Engineer: The target is a bacterial cold-shock protein: MATGVVKWFDGRKGYGFIMGPGGQDVFVHYSALVCDGFKVLRQGQEVEYDMHSTSKGLQALAVRALKRRATTAASQV

The starting nanobody, numbered sequentially along its chain, is: QVQLVESGGGLVQPGGSLRLSCAASGIIFIINSMGWYRQAPGKQRELVARSLRPGVTEYADSVKGRFTISRDNDKSTVYLQMNSLKPEDTAVYYCNIEEPNFTTRGTEDSWGQGTQVTVSS

In silico complex, binder last:
Amino acid sequence: MATGVVKWFDGRKGYGFIMGPGGQDVFVHYSALVCDGFKVLRQGQEVEYDMHSTSKGLQALAVRALKRRATTAASQV
Amino acid sequence: QVQLVESGGGLVQPGGSLRLSCAASGIIFIINSMGWYRQAPGKQRELVARSLRPGVTEYADSVKGRFTISRDNDKSTVYLQMNSLKPEDTAVYYCNIEEPNFTTRGTEDSWGQGTQVTVSS
């Protein structure tokens, strides 16, 4: 299991890339997203995923959005 | 390497209908957009319809409401149902598959040889 930040994701075409370890681009297809009704990622979104090496490069599977840290009342007033 | 074979073109009267088919074979990366472009003599190739992913399609304004794209993933085939055809729809219609390129982070296009559609009045 790895973590990374979405470099870009084309919501209409359903694919993009995650910034992986060492600056390597990791391909992500919408079918690899594990979410309730959510099939897109946004630039800068933090994710966890399973990294797989393929003949065409690194690919992310079982991609889950990491929750954006909520603004707490103690820290944001 | 992807091989695309179009069929279903022909001569039709204005107001008529045609259904184009495009079968893809060869090595296909599982992630692709499939669609149709057309080119009339002396004009640039233009998008007609594209299926980007389930539930996401694009149509040229000139064909909205008249043309419908569909695909059969089990057969690696994309279809274009063309209704209410007009003389201005006369063109060579090309099948296209667009795949992501992991190296360039862009896309790669594969094209068919084209099928002629002629709407005569």
């Amino acid at each position: 299991m790895a973590t990374g930040v979405v470099k870009w994701f084309d919501g209409r075409k359903g694919y993009g890339f995650i910034m992986g370890p060492g600056g390597q681009d990791v391909f992500v297809h919408y079918s690899a997203l594990v979410c309730d009704g959510f099939k897109v990622l946004r630039q800068g979104q933090e994710v966890e995923y399973d990294m797989h090496s393929t003949s065409k490069g690194l690919q992310a599977l079982a991609v889950r959005a990491l929750k954006r840290r909520a603004t707490t009342a103690a820290s944001q007033v | 390497q992807v091989q695309l074979v179009e069929s279903g073109g022909g001569l039709v009267q204005p107001g008529g209908s045609l259904r184009l088919s495009c079968a893809a074979s060869g090595i296909i990366f599982i992630i692709n957009s499939m669609g149709w472009y057309r080119q009339a003599p002396g004009k640039q190739r233009e998008l007609v319809a594209r299926s980007l992913r389930p539930g996401v399609t694009e149509y040229a304004d000139s064909v909205k409401g008249r043309f419908t794209i569909s695909r059969d993933n089990d057969k690696s085939t994309v279809y274009l149902q063309m209704n209410s055809l007009k003389p201005e729809d006369t063109a060579v219609y090309y099948c296209n598959i667009e795949e992501p390129n992991f190296t360039t982070r862009g896309t790669e296009d594969s094209w068919g040889q084209g099928t002629q559609v002629t709407v005569s009045s």

Analyst: All structures and binding changes here are computational predictions, unconfirmed by measurement.

Engineer: What does R to W at position 105, in CDR3, do?

Analyst: It is computed to be neutral. Arginine forms a salt bridge with the target's D25 and touches F17, but sits near the like-charged K7. Tryptophan lies against K7 and W8 and hydrogen-bonds to D25, so gains and losses may cancel.

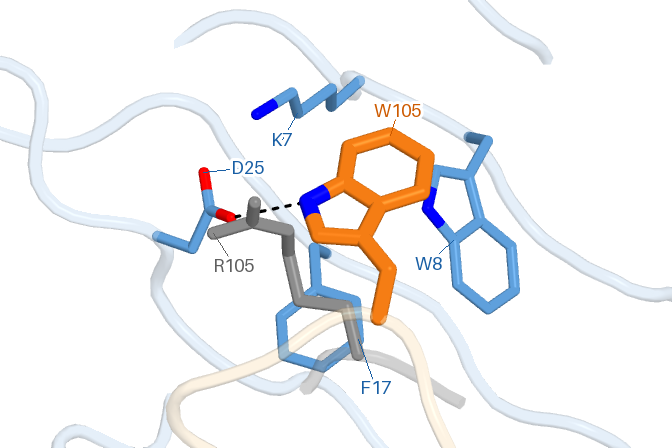
R to W at position 105 near target K7, W8 and D25, with the old side chain gray, the new orange and target residues blue. The close-ups each come from a single predicted structure, whose polar contacts are dashed; only those that persist from model to model count as bonds in the text.

Engineer: And R to G at position 53 with T to L at position 57, both in CDR2?

Analyst: The pair is computed to be unfavorable, with no reliable binding pose. Arginine had hydrogen-bonded to the target backbone at G11 and K39, while threonine only grazed R12. Losing arginine's reach is a plausible cause, though the mutations are not separated.

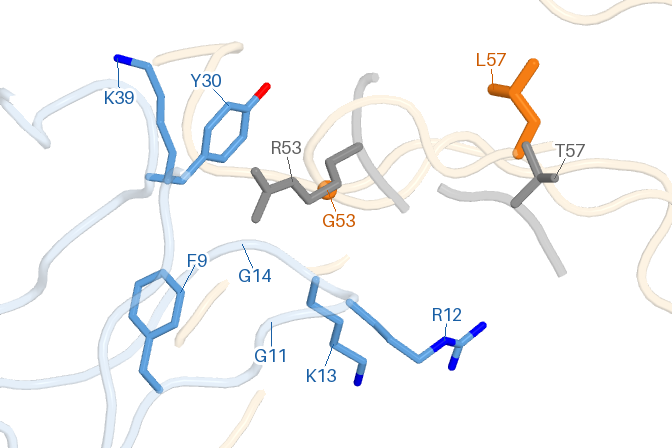
R to G at position 53 and T to L at position 57, near target G11, R12 and K39.

Engineer: What about F to H at position 102 with T to I at position 107?

Analyst: Computed binding is about unchanged. In CDR3, histidine keeps phenylalanine's contacts with target F27 and K56 but loses G57. Isoleucine reaches K13, whereas threonine brushed Y15.

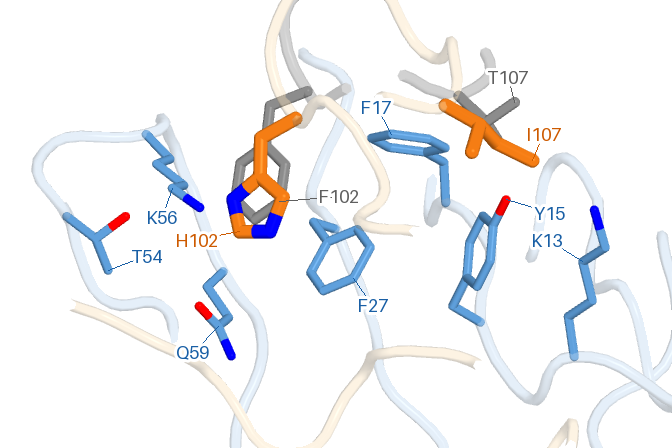
F to H at position 102 and T to I at position 107, near target K13, F27 and K56.

Engineer: Suppose R to G at position 105 accompanies T to I at position 107.

Analyst: That is computed to be favorable, and becomes the parent sequence. Glycine gives up the salt bridge, but its backbone hydrogen-bonds to target W8 and D25, while isoleucine rests against W8 and Y15. Removing a bulky positive side chain near K7 may let the loop settle closer, although neither mutation is isolated.

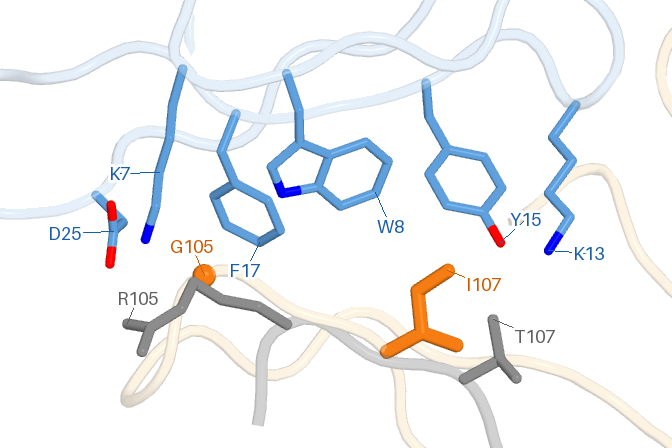
R to G at position 105 and T to I at position 107, near target K7, W8, Y15 and D25.

Engineer: How does G to E at position 106 fare?

Analyst: It is computed to be unfavorable. Glycine skims target W8 and F17, whereas glutamate finds no consistent partner, and contacts shift elsewhere. This part of CDR3 may need glycine's flexibility.

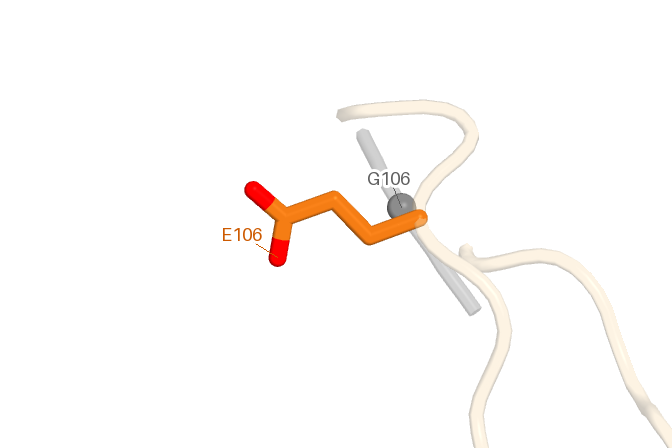
G to E at position 106, with the old binder overlaid on the new pose and no target residue close enough to draw.

Engineer: And E to T at position 98?

Analyst: This mutation is computed to be unfavorable. The CDR3 glutamate forms a salt bridge with target K13. Threonine, shorter and uncharged, makes no lasting contact, which suggests that the charge pairing matters.

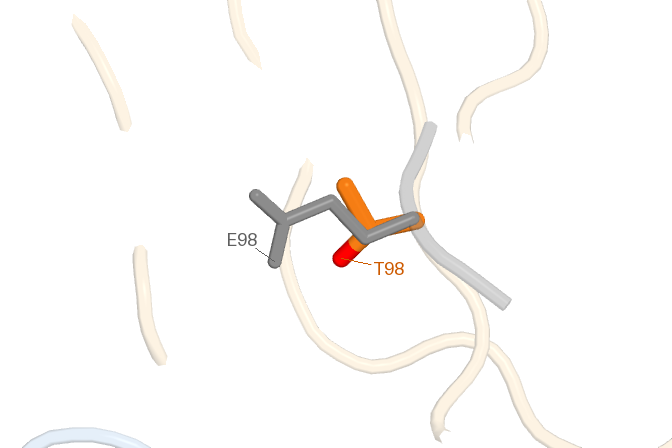
E to T at position 98, with the old binder overlaid on the new pose and no target residue near enough to show.

Engineer: What happens with N to Q at position 32, in CDR1?

Analyst: The computed effect is negligible. Both amides hydrogen-bond to target H29. The longer glutamine trades a hydrogen bond to the K13 backbone for contact with Y15, apparently an even exchange.

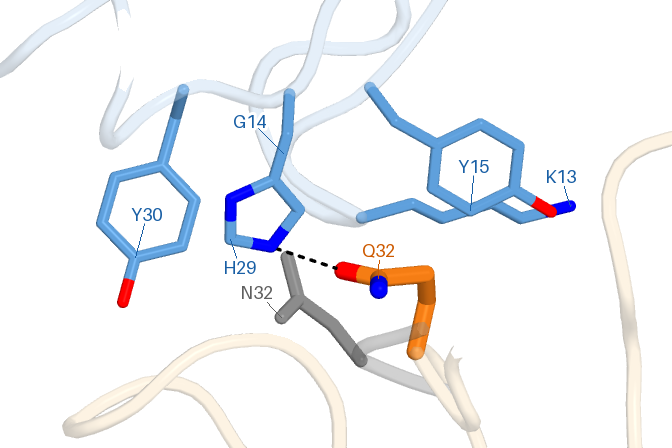
N to Q at position 32, near target K13, Y15 and H29.

Engineer: How about R to Y at position 53?

Analyst: It is computed to be strongly unfavorable, and the pose becomes uncertain. Arginine runs along the target's loop from G11 to G14, touches Y30 and F38, and hydrogen-bonds to the backbone. A rigid, uncharged ring probably cannot follow that path.

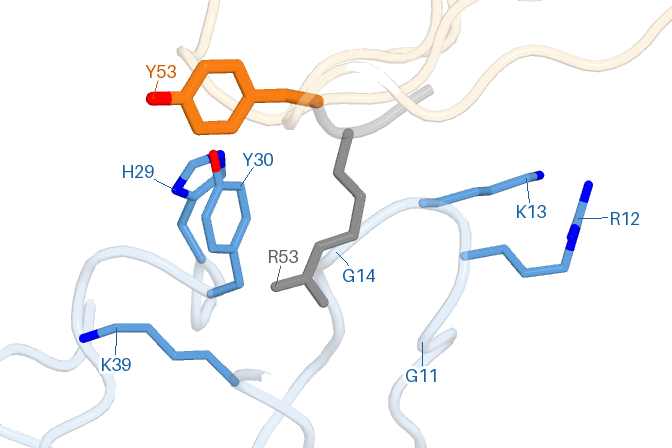
R to Y at position 53, overlaid on the earlier pose near target G11, R12, Y30 and K39.

Engineer: And L to M at position 52, in CDR2?

Analyst: The design is computed to be favorable and becomes the parent sequence. Both side chains lie against target R12 and K13, so the contacts do not explain the gain. Unbranched methionine may fit their long aliphatic stems better.

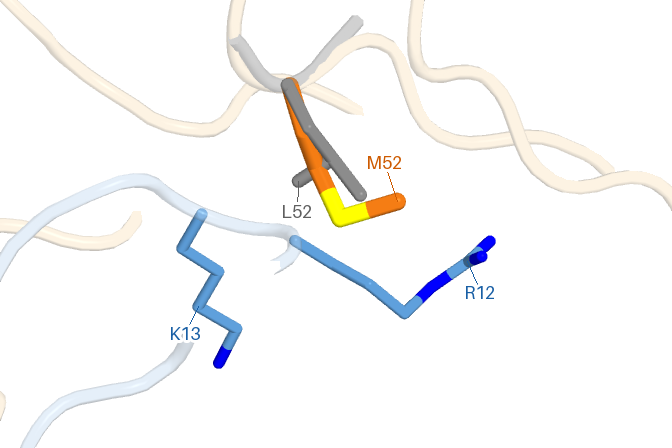
L to M at position 52, beside target R12 and K13.

Engineer: What of F to L at position 29 with P to E at position 54?

Analyst: Together they are computed to be neutral. In CDR1, leucine keeps contact with target K56 but loses F27, and in CDR2 glutamate only grazes Y30, where proline rested. New contacts, including the binder's I27 with target K56, may compensate.

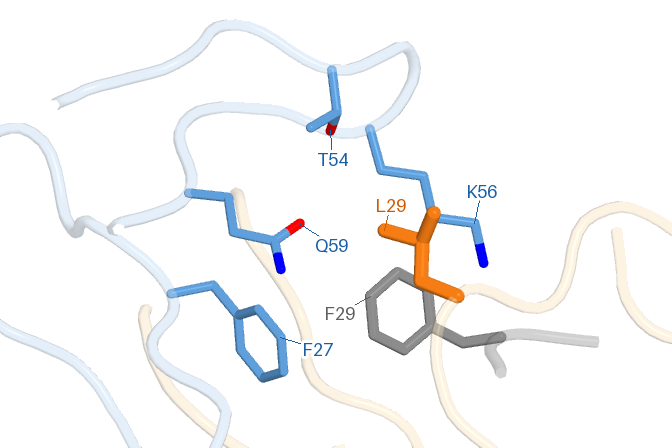
F to L at position 29, near target F27 and K56.

Engineer: What does E to Y at position 98 do?

Analyst: It is computed to be strongly unfavorable. Tyrosine still touches target K13 but cannot form the salt bridge. Taken with the threonine result, this suggests the position needs negative charge rather than mere contact.

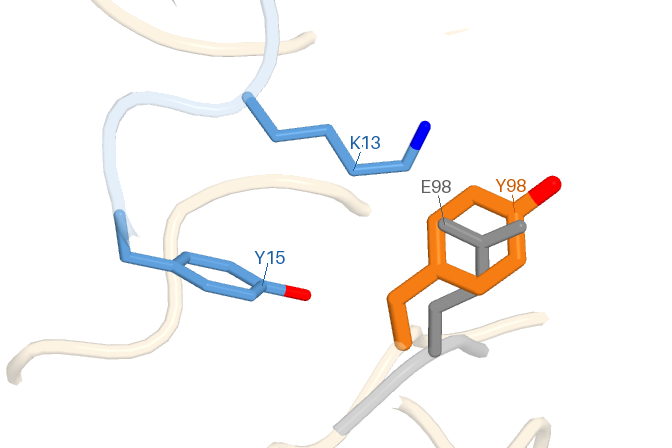
E to Y at position 98, near target K13 and Y15.

Engineer: And P to F at position 54 with E to Y at position 99?

Analyst: The combination is computed to be unfavorable. Phenylalanine meets target F38 instead of Y30, while tyrosine, like glutamate, makes only glancing contact. The binder's M52 and R53 both lose target K13, so the added bulk may shift the pose, though either mutation could be responsible.

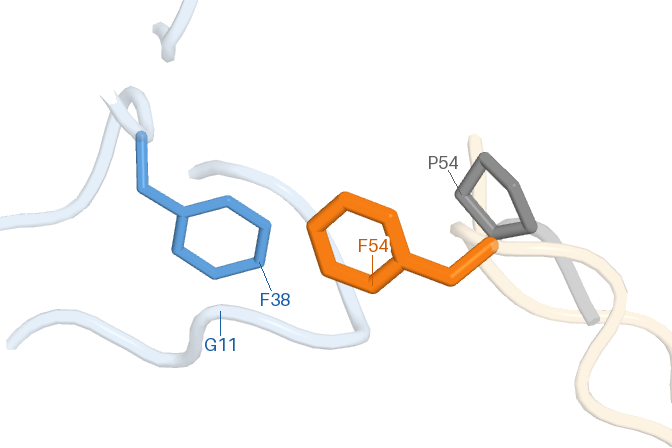
P to F at position 54, near target G11 and F38, with the old binder overlaid on the new pose.

Engineer: How does I to H at position 31, in CDR1, compare?

Analyst: It is computed to be favorable, giving a new parent sequence. Both residues contact target H29, so the contacts leave the reason open. A flat, polar ring may suit that histidine better than a branched hydrocarbon does.

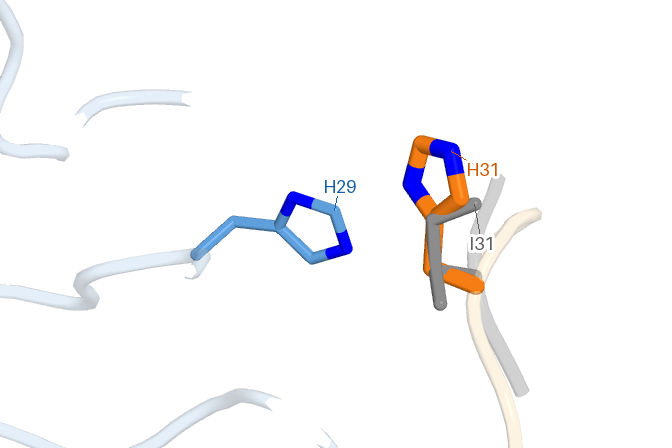
I to H at position 31, beside target H29.

Engineer: What about R to K at position 53 with I to T at position 107?

Analyst: This pair is computed to be favorable and is carried forward as the parent sequence. Lysine keeps the positive charge and the hydrogen bonds to the target backbone at G11 and R12, but loses K39, G14 and F38. The restored threonine keeps W8 and releases K13. The binder's T57 gains a backbone hydrogen bond to target R12, and its F102 reaches F17. The interface may seat better overall, but neither mutation can take the credit alone.

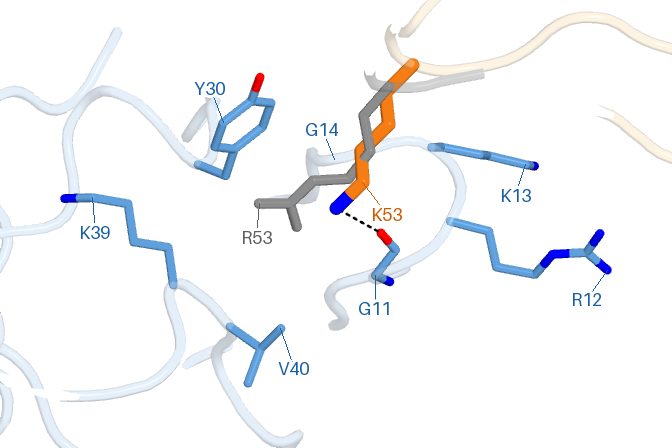
R to K at position 53, near target G11, R12, K13 and Y30.

Engineer: And M to L at position 52 with N to P at position 101?

Analyst: That is computed to be strongly unfavorable, leaving no dependable pose. Methionine had contacted target R12 and K13, and asparagine only brushed F17. Earlier designs dock with leucine, so proline may be distorting CDR3, but its effect is not isolated.

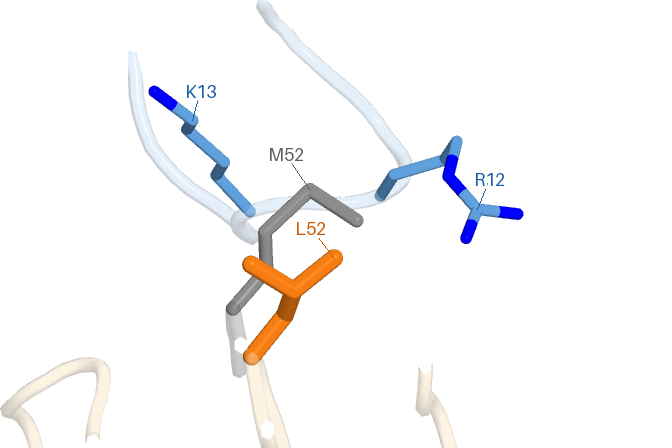
M to L at position 52, beside target R12 and K13.

Engineer: What happens with P to L at position 54 and P to I at position 100?

Analyst: The design is computed to be strongly unfavorable, and its placement is uncertain. The binder's P54 only grazes target Y30, whereas its P100 nestles against Y15, F17 and F27. Losing that compact ring on the aromatic surface is the likelier cause, although both prolines change together.

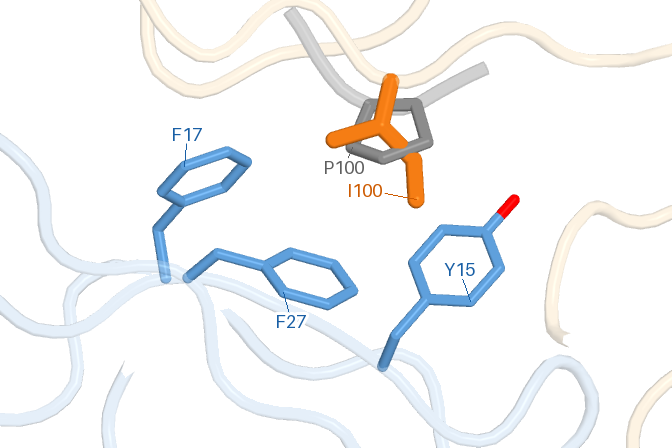
P to I at position 100, near target Y15, F17 and F27.

Engineer: Which design is best overall?

Analyst: The last parent sequence, computed to be far more favorable than the start, with a confidently predicted interface. It carries I to H at position 31, L to M at position 52, R to K at position 53 and R to G at position 105: QVQLVESGGGLVQPGGSLRLSCAASGIIFIHNSMGWYRQAPGKQRELVARSMKPGVTEYADSVKGRFTISRDNDKSTVYLQMNSLKPEDTAVYYCNIEEPNFTTGGTEDSWGQGTQVTVSS

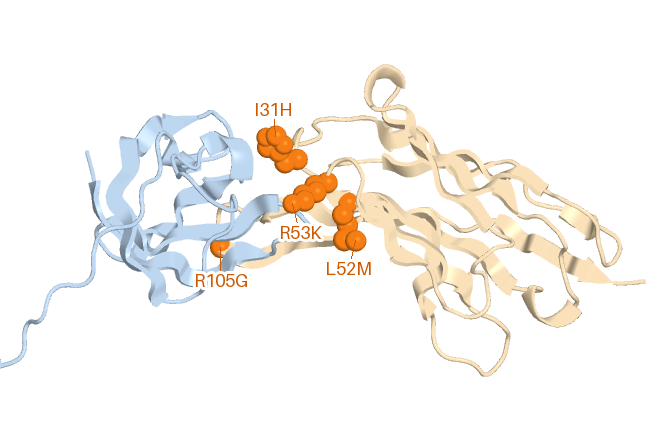
The final complex, with the target pale blue, the binder pale orange and side chains that differ from the start as orange spheres.

Engineer: What does this target want from a binder?

Analyst: The predictions favor gripping its positively charged R12 and K13 loop while covering its aromatic face. At the loop, they favor flexible methionine at binder position 52, a long positive side chain at 53, and glutamate at 98 to pair with target K13. The binder's E58 also pairs with target R12, though it is never varied.

On the aromatic face, the favored design puts binder P100 and F102 against target F17 and F27, and binder H31 against target H29, where it also hydrogen-bonds. Glycines at binder positions 105 and 106 appear to keep CDR3 close to target W8, with the backbone at 105 bonding to W8 and D25.

The predictions argue against removing the charge at binder position 98, or placing tyrosine at 53 or glutamate at 106. Less certainly, because they come in pairs, they disfavor glycine at 53, proline at 101 and replacing proline at 100.